# Minibinder substitutions against an alphaproteobacterial glutamyl-tRNA amidotransferase

The target was glutamyl-tRNA amidotransferase from Alphaproteobacteria.

Target sequence: MLLDLIKEDLKIAMKAKDTLTVSTLRMVTSAIKNIEINNRISDGSSPVNESQIIQLISKMIKQRKESADIFRTSDRLDLEKKENEEIKIIQKYMPVQIDDNKINSILDVAIEETGSAQIRDMGKVMAFLKDNYSGQMDFGKVSVMLKDKLKS

Starting binder sequence: MDEFFRRIDEMLAKAKTVEEFNEVIKEIERRAAEIEKELEESPDHYAAGNGLEAVRAHMAKVQAVYLKLKAQ

Predicted structure:
Amino acid sequence: MLLDLIKEDLKIAMKAKDTLTVSTLRMVTSAIKNIEINNRISDGSSPVNESQIIQLISKMIKQRKESADIFRTSDRLDLEKKENEEIKIIQKYMPVQIDDNKINSILDVAIEETGSAQIRDMGKVMAFLKDNYSGQMDFGKVSVMLKDKLKS
Amino acid sequence: MDEFFRRIDEMLAKAKTVEEFNEVIKEIERRAAEIEKELEESPDHYAAGNGLEAVRAHMAKVQAVYLKLKAQ
């Protein structure tokens, strides 16, 4: 369970007095708790699944990359370094990335599974991909590839 | 935490000099350091973790505003 791994690593970091890892993983577990609370409010029963955690972590990494660029441009290299160190910590929980060749095969399967034939069906295919491959592919890039396939 | 961000935004709106901008950044840095210390001392403080994430994101926003004003 990804959440259990994150919580265990947090405990290890606390014992080691690794303050950066502690604060980073606390920000992660706190964000996961927010998802748990929102799930209870929305439908009253859904636990946090691994796909939601991976999507959260992917968003946290993207935000930190954007902040690092701002800090570099501002000549705040101390803050840029901290952002990059946090990215390294969080990336540990990301799944293995899928290469472009396998993405094409996955797109063919996703089109078949959703019964999609036209560009108006992109939403169905993208939802399928996000449910099954979150964090393993760049969905901005994949949407371009999918559009090209559905045109043909 | 909303009170902190409201106060920071008010300070930012009034800031006219580099020194006043630096004071806004220092205040955000102080708050982040406080929350980091709270997280070390209180493992179950979930609100502090959310607060730190928000403060860190807001610092980047304030720095971006400073860059735009400096370029003018």
């Amino acid at each position: 369970m990804l959440l259990d791994l994150i919580k265990e690593d947090l405990k290890i970091a606390m014992k080691a007095k690794d303050t950066l890892t502690v604060s980073t993983l606390r920000m992660v577990t706190s964000a996961i708790k927010n998802i748990e609370i929102n799930n209870r409010i929305s439908d009253g029963s859904s636990p946090v699944n691994e796909s939601q955690i991976i999507q959260l972590i992917s968003k946290m990494i993207k935000q930190r990359k954007e902040s690092a660029d701002i800090f570099r441009t501002s000549d705040r290299l101390d803050l840029e370094k901290k952002e990059n160190e946090e990215i390294k910590i969080i990336q540990k929980y990301m799944p293995v990335q899928i290469d472009d060749n396998k993405i094409n095969s996955i797109l063919d399967v996703a089109i078949e599974e959703t019964g999609s034939a036209q560009i108006r069906d992109m939403g169905k295919v993208m939802a399928f991909l996000k449910d099954n491959y979150s964090g393993q592919m760049d969905f901005g890039k994949v949407s371009v590839m999918l559009k090209d396939k559905l045109k043909s | 935490m909303d009170e902190f961000f409201r106060r920071i935004d008010e300070m930012l709106a009034k800031a006219k000099t580099v020194e006043e901008f630096n004071e806004v950044i220092k205040e955000i840095e102080r708050r982040a350091a406080e929350i980091e210390k709270e997280l070390e001392e209180s493992p179950d403080h979930y609100a502090a973790g959310n607060g730190l994430e928000a403060v860190r994101a807001h610092m980047a926003k304030v720095q971006a505003v400073y860059l735009k004003l400096k370029a003018q």

Nothing was measured in the lab: every structure and outcome here is a computational prediction.

## 1. L52D

According to the structural model, L52D decreased binding relative to the starting design, which served as the first reference. Leu52, in the binder's third helix, had rested against target Met27, whereas the mutant could not be placed reliably on the target. A short, charged aspartate is probably a poor partner for a hydrophobic methionine.

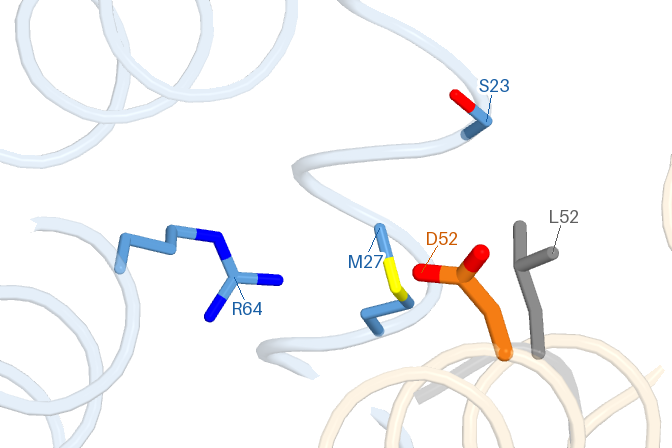
L52D laid onto the reference pose near target Ser23, Met27 and Arg64, with the old side chain in gray, the new one in orange and target residues in blue. Dashes in these pictures mark polar contacts in a single prediction; the text goes by what most predictions agree on, which may be fewer bonds.

## 2. A64M

Carrying A64M, the binder was predicted to bind like the reference. Ala64, also in helix 3, touched target Ile70, and methionine did the same. The longer side chain found no additional partner and was not kept.

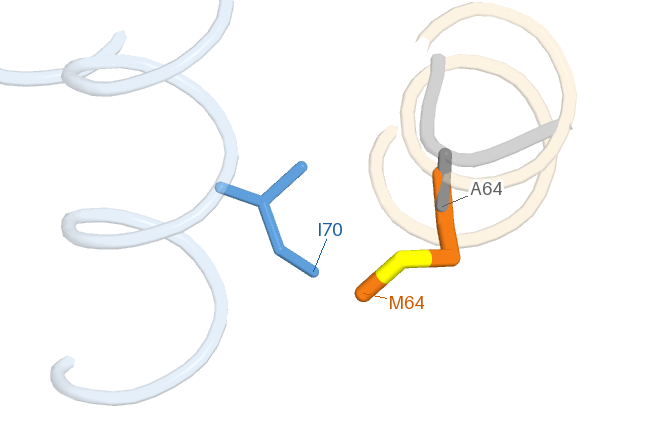
A64M beside target Ile70.

## 3. L52K

Given L52K, the model expected diminished binding. Leucine's contact with target Met27 gave way to an uncertain binding pose. With both aspartate and lysine faring worse, the sign of the charge was unlikely to be the whole problem, and poorer cover for the methionine may have mattered.

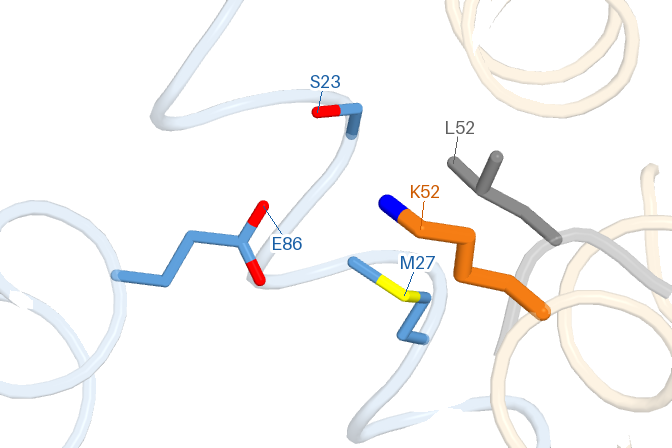
L52K with target Ser23, Met27 and Glu86.

## 4. Y46M

The binder bearing Y46M underperformed the reference in the prediction. Tyr46, early in helix 3, had leaned on target Lys33 and made a backbone hydrogen bond with target Ser30. No dependable pose emerged for the mutant. Methionine offers the same backbone groups, so the loss more likely came from removing the flat ring that lay against the lysine.

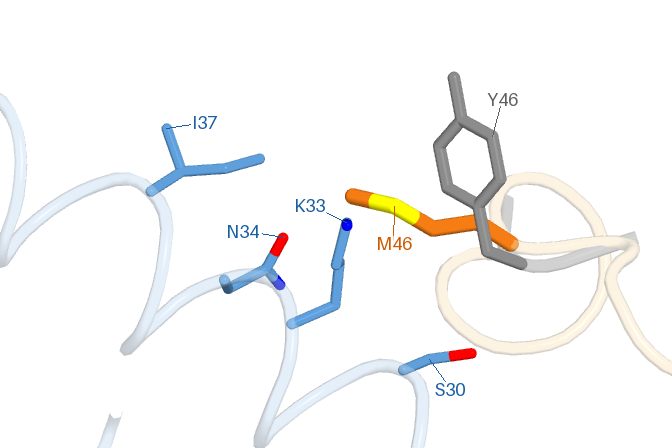
Y46M with target Ser30, Lys33, Asn34 and Ile37.

## 5. L52R

On this prediction, L52R made binding no different. Like leucine, arginine lay against target Met27, but it also brought a positive charge close to target Lys82. Binder Arg56 gained contacts with target Ser67 and Glu83, while binder Glu53 left target Met27 and binder Gln63 and Ala64 left target Ile70. These gains and losses may have cancelled out. The starting design remained the reference.

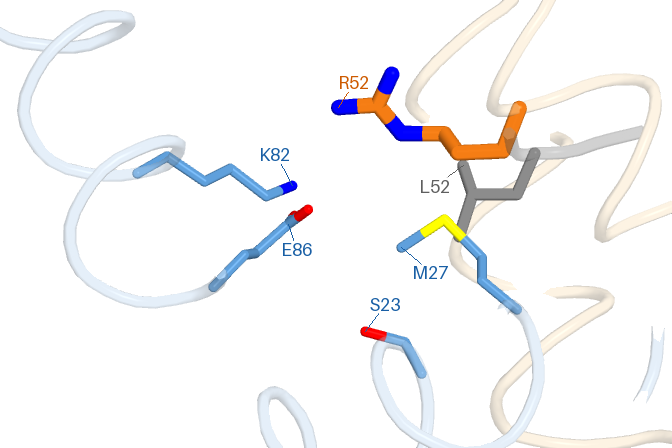
L52R with target Ser23, Met27, Lys82 and Glu86.

## 6. R56E

When R56E was introduced into the reference, predicted binding was greatly weakened. Arg56, in the middle of helix 3, had formed salt bridges with target Glu83 and Glu86 while lying against the like-charged target Lys82. The model found no convincing arrangement for the mutant complex. Reversing the charge presumably turned two attractions into repulsions, which the nearby lysine could not offset.

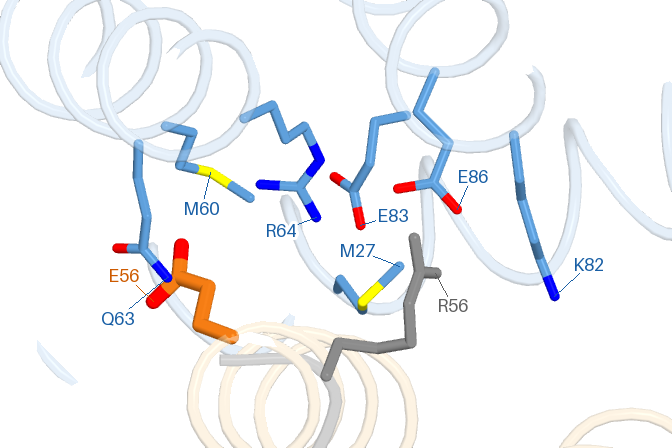
R56E laid onto the reference pose, with target residues including Arg64, Lys82, Glu83 and Glu86.

## 7. E53Y

According to the structural model, E53Y decreased binding. Glu53, in helix 3, had both touched target Met27 and formed a salt bridge with target Arg64. The mutant's position on the target was left in doubt. Tyrosine could in principle cover a methionine, but it is bulkier and has no negative charge to offer the arginine, and either difference could account for the result.

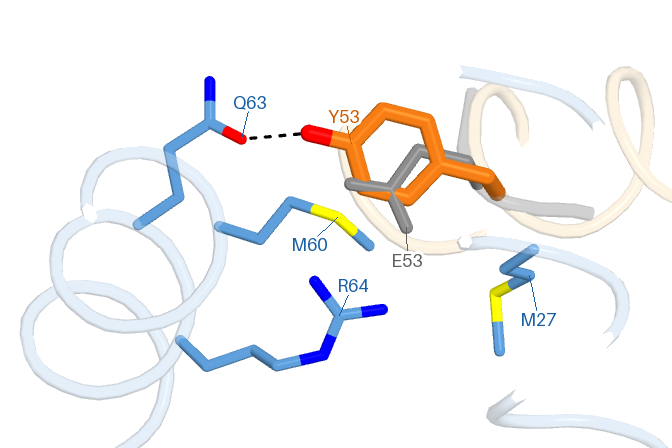
E53Y with target Met27, Met60, Gln63 and Arg64.

## 8. Q63W

Carrying Q63W, the binder was predicted to bind better than the reference. Binder Gln63, in helix 3, had contacted target Ile70, Phe71 and Ser74. Tryptophan kept the last two and exchanged Ile70 for Arg76, in a target loop. Its broad indole ring suits both an aromatic neighbor and the flat, charged end of an arginine, which plausibly explains the gain. An unfavorable approach between binder Glu29 and target Asp78 also disappeared. This mutant became the reference.

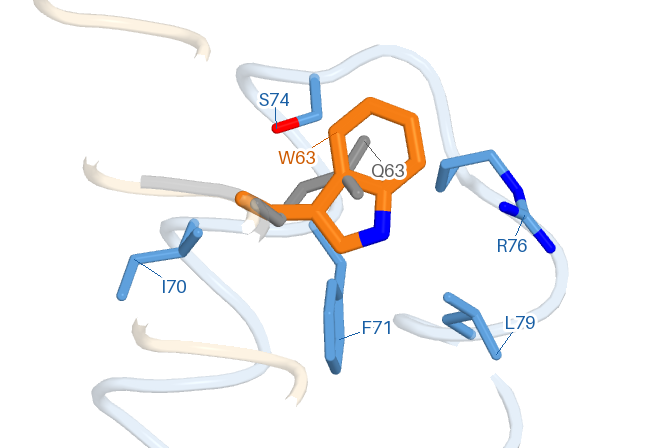
Q63W with target Ile70, Phe71, Ser74, Arg76 and Leu79.

## 9. H45Y/A47K

Given H45Y/A47K, the model expected unaltered binding. Near the start of helix 3, His45 had only grazed target Ser30, whereas tyrosine lay against target Arg26 and hydrogen-bonded to target Thr29. Neither alanine nor lysine at position 47 engaged the target consistently.

Binder Leu39 and Tyr46 also picked up contacts, but binder Pro43 lost its backbone hydrogen bond to target Arg26, and binder Glu53 and Arg56 lost packing against target Met27 and Lys82, respectively. The pair seemed to redistribute contacts without a net benefit and was not kept.

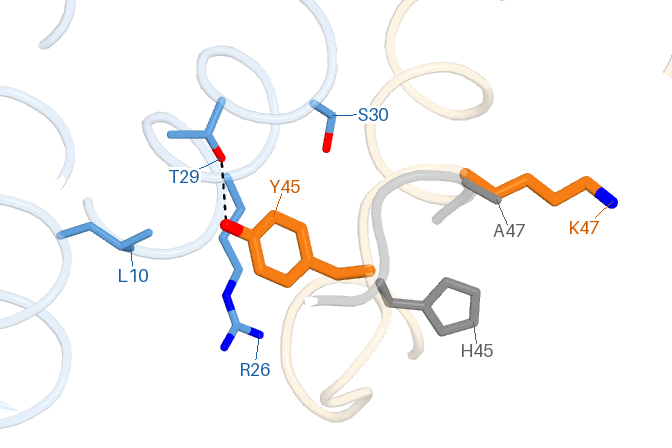
H45Y/A47K with target Leu10, Arg26, Thr29 and Ser30.

## 10. L39E/M59S

The binder bearing L39E/M59S fell far short of the reference in the prediction. Leu39, late in helix 2, had lain against target Arg26 and made a backbone hydrogen bond with it. Glutamate retained only the hydrogen bond. In helix 3, Met59 had rested on target Phe71, which the small serine hardly reached.

Binder Pro43, Asn50 and Arg56 lost contacts as well. Removing nonpolar surface at two separate sites probably loosened the interface, although the cost could not be divided between the substitutions.

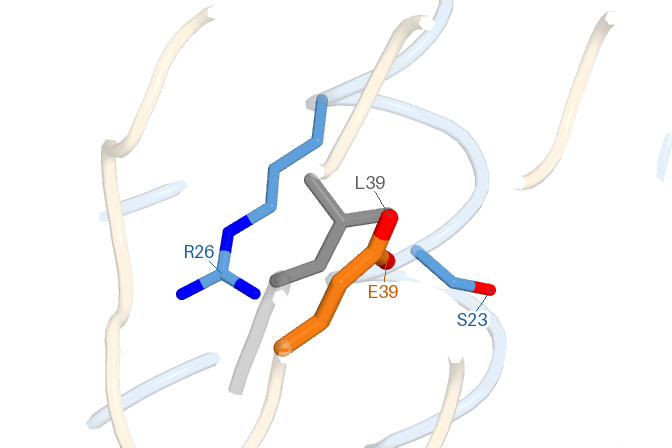
L39E with target Ser23 and Arg26.

## 11. G49M/M59W

On this prediction, G49M/M59W made binding much weaker. Gly49, in helix 3, had only brushed target Arg26, Met27 and Ser30, and methionine pressed against all three. At position 59, tryptophan contacted target Leu79 where methionine had contacted target Phe71.

Binder Asn50 gained a hydrogen bond to the backbone of target Ser30, but binder Leu39 and Pro43 lost their hold on target Arg26. The added bulk may have pushed that end of the binder out of place, though neither substitution was tested alone.

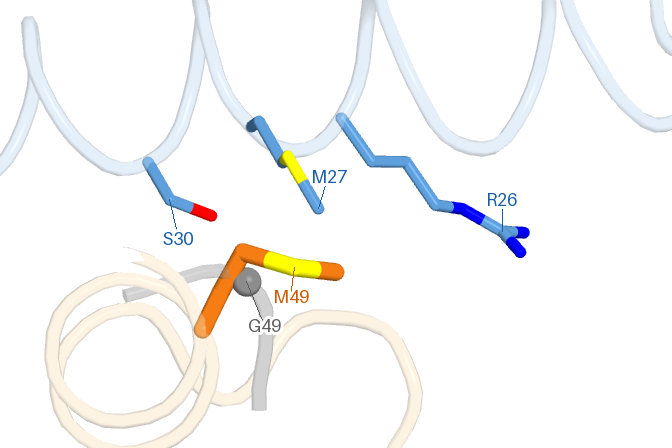
G49M with target Arg26, Met27 and Ser30.

## 12. E29D/I35A

When E29D/I35A was introduced into the reference, predicted binding improved. Both positions lie in binder helix 2. The shorter Asp29 preserved glutamate's salt bridge with target Arg76, and position 35 had no lasting target contact as either isoleucine or alanine.

The differences appeared elsewhere. Binder Leu39 gained target Ser23, and binder His45 settled against target Arg26 and hydrogen-bonded to it. Meanwhile, binder Pro43, Asn50 and Met59 lost contacts with target Arg26, Ser30 and Phe71, respectively. A small change in how the binder sat may have helped, but the contacts gave no clear explanation and neither substitution could be credited alone. Both joined Q63W in the new reference.

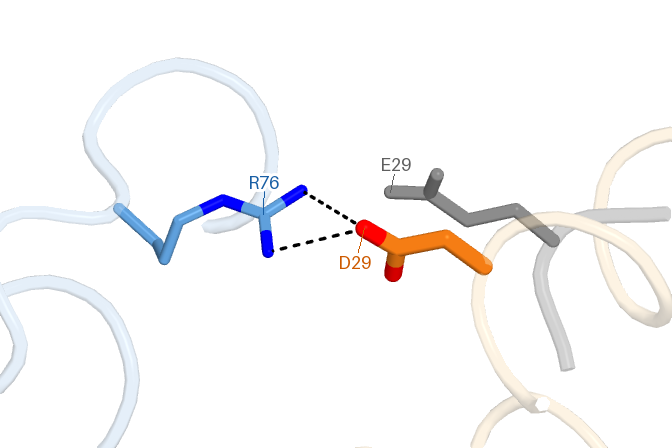
E29D beside target Arg76.

## 13. R56D/A64S

According to the structural model, R56D/A64S sharply decreased binding. In the reference, binder Arg56 lay against target Lys82 and paired with target Glu83 and Glu86, while binder Ala64 touched target Ile70. The mutant had no trustworthy pose. The resemblance to R56E suggested that an acid facing the two glutamates was again the main problem, though a contribution from the serine could not be excluded.

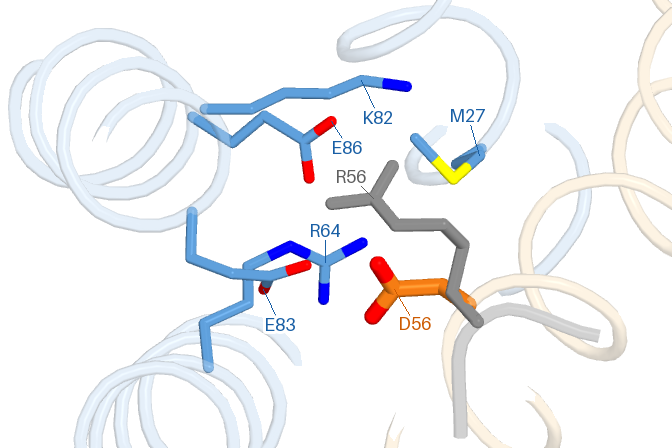
R56D with target Met27, Arg64, Lys82, Glu83 and Glu86.

## 14. M59K

Carrying M59K, the binder was predicted to bind worse than the reference. Lysine kept methionine's contact with target Leu79, but brought a charge to a nonpolar patch, which was probably unfavorable. Binder Pro43 and Asn50 gained contacts. However, binder Asp29 lost its salt bridge with target Arg76, binder Leu39 left target Ser23, and binder His45 lost its hydrogen bond to target Arg26.

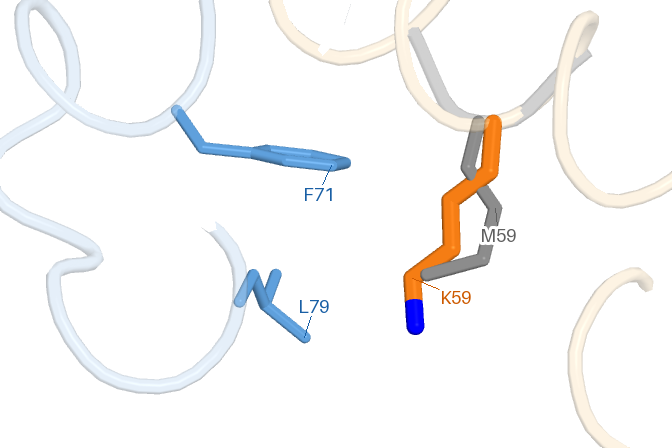
M59K with target Phe71 and Leu79.

## 15. L39E/M59W

Given L39E/M59W, the model expected greatly diminished binding. Glu39 kept leucine's contacts with target Ser23 and Arg26 and added a salt bridge to the latter. Trp59 touched both target Phe71 and Leu79, where methionine had touched only Leu79. Binder Leu52 reached target Ser23, and binder Arg56 shifted toward target Arg64 and Ser67, giving up target Lys82 and its salt bridge with Glu86.

That lost bridge may have mattered, but these mostly richer contacts did not explain so large a drop. Each substitution had already appeared in another poorly performing pair, and neither was isolated.

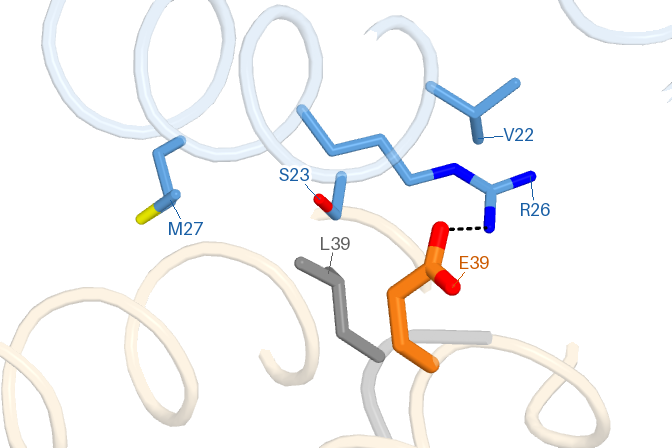
L39E with target Val22, Ser23, Arg26 and Met27.

## 16. A64K

The binder bearing A64K performed like the reference in the prediction. Lysine touched target Ile70, just as alanine had, and made no new interaction. Together with A64M, this suggested that the position had room for long side chains but gained little from them. Alanine was retained.

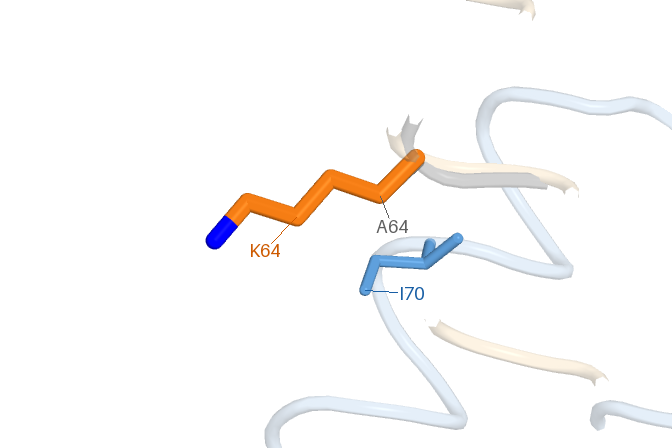
A64K beside target Ile70.

## 17. P43E

On this prediction, P43E made binding no different. Pro43, in the loop between binder helices 2 and 3, had no persistent target contact in this reference, and neither did glutamate. The new charge probably faced solvent, and it was not carried forward.

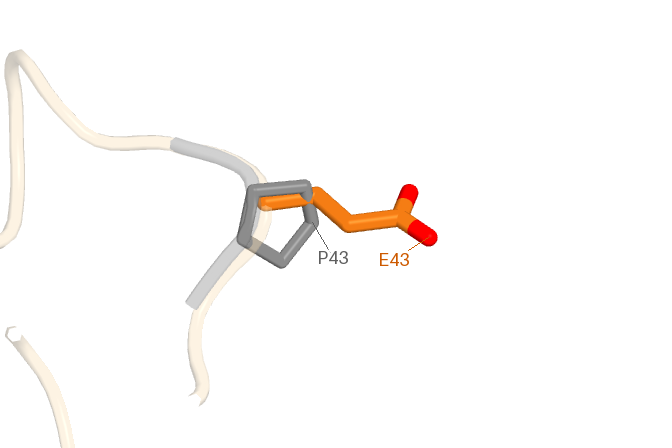
P43E, with no target residue close enough to be drawn.

## 18. L52R

When L52R was introduced into the reference, which now carried E29D/I35A/Q63W, predicted binding improved. Arginine preserved leucine's contact with target Met27 and again came near target Lys82, but this time it also formed a salt bridge with target Glu86. Binder Arg56 released Glu86 and Lys82, packed against target Arg64 and Glu83, and hydrogen-bonded to target Ser67. Binder His45 lost its hydrogen bond to target Arg26.

The two binder arginines thus had one target glutamate each. Arginine's length and broad charged end may have let it cover Met27 and reach Glu86 together, a combination that aspartate cannot offer and lysine apparently did not in the starting design. Since L52R had been neutral there, its benefit seemed to depend on the intervening substitutions. This mutant became the reference.

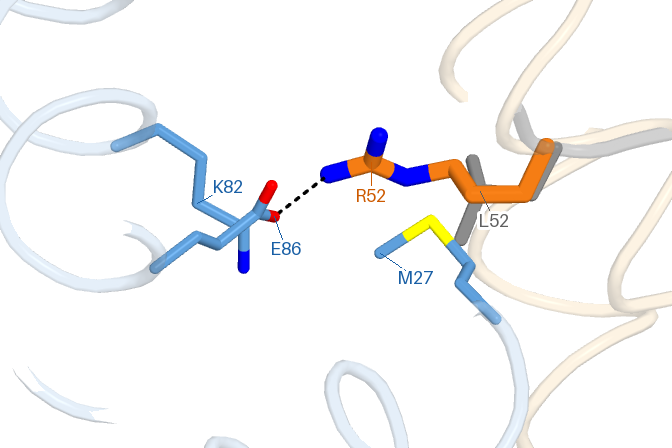
L52R with target Met27, Lys82 and Glu86.

## 19. E19P/A64K

According to the structural model, E19P/A64K decreased binding. Position 19, at the start of binder helix 2, made no regular target contact as glutamate or proline. Lys64 touched target Ile70 as alanine had, and binder His45 regained its hydrogen bond to target Arg26. The contacts did not account for the decline. A64K alone had been neutral in an earlier reference, so an effect of proline on the binder's backbone was possible but unproven. The pair was not kept.

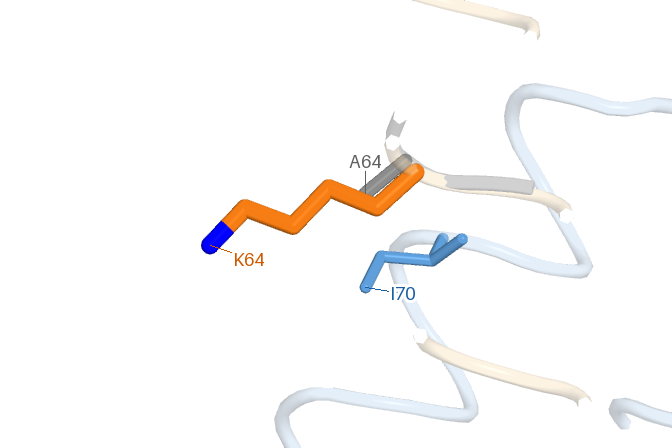
A64K beside target Ile70.

## The final design and what the target favors

The best design was mutant 18, carrying E29D/I35A/L52R/Q63W. Its modelled interface was confident, and it was predicted to bind far better than the starting design.

Final binder sequence: MDEFFRRIDEMLAKAKTVEEFNEVIKEIDRRAAEAEKELEESPDHYAAGNGREAVRAHMAKVWAVYLKLKAQ

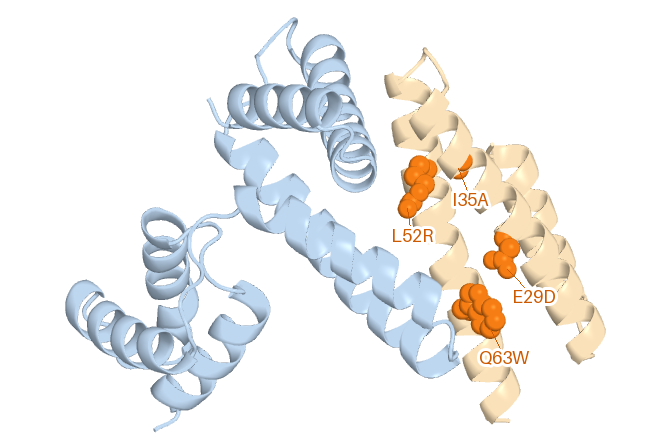
The whole final complex, with the target in pale blue, the binder in pale orange and the side chains that differ from the start as orange spheres.

The predictions favored an interface carried mainly by binder helix 3, with matched charges at its center. Arg56 paired with target Glu83, Glu53 with target Arg64, and Arg52 with target Glu86, while the side chains at 52 and 53 also covered target Met27. From helix 2, Asp29 and Glu36 added salt bridges to target Arg76 and Lys82.

On one side of this center, the model favored tryptophan at binder position 63, against target Phe71, Ser74 and Arg76, and methionine at 59, against target Phe71 and Leu79. On the other, it favored Tyr46 against target Ser30, Lys33 and Asn34. Binder positions 43 and 64 tolerated the single substitutions tried without benefiting from them.

The predictions argued most strongly against an acid at binder position 56. They also disfavored aspartate or lysine at 52, tyrosine at 53, methionine at 46 and lysine at 59. Replacing Leu39 or Gly49 fared badly, but only ever alongside a change at 59, so the case for keeping those two residues was less direct.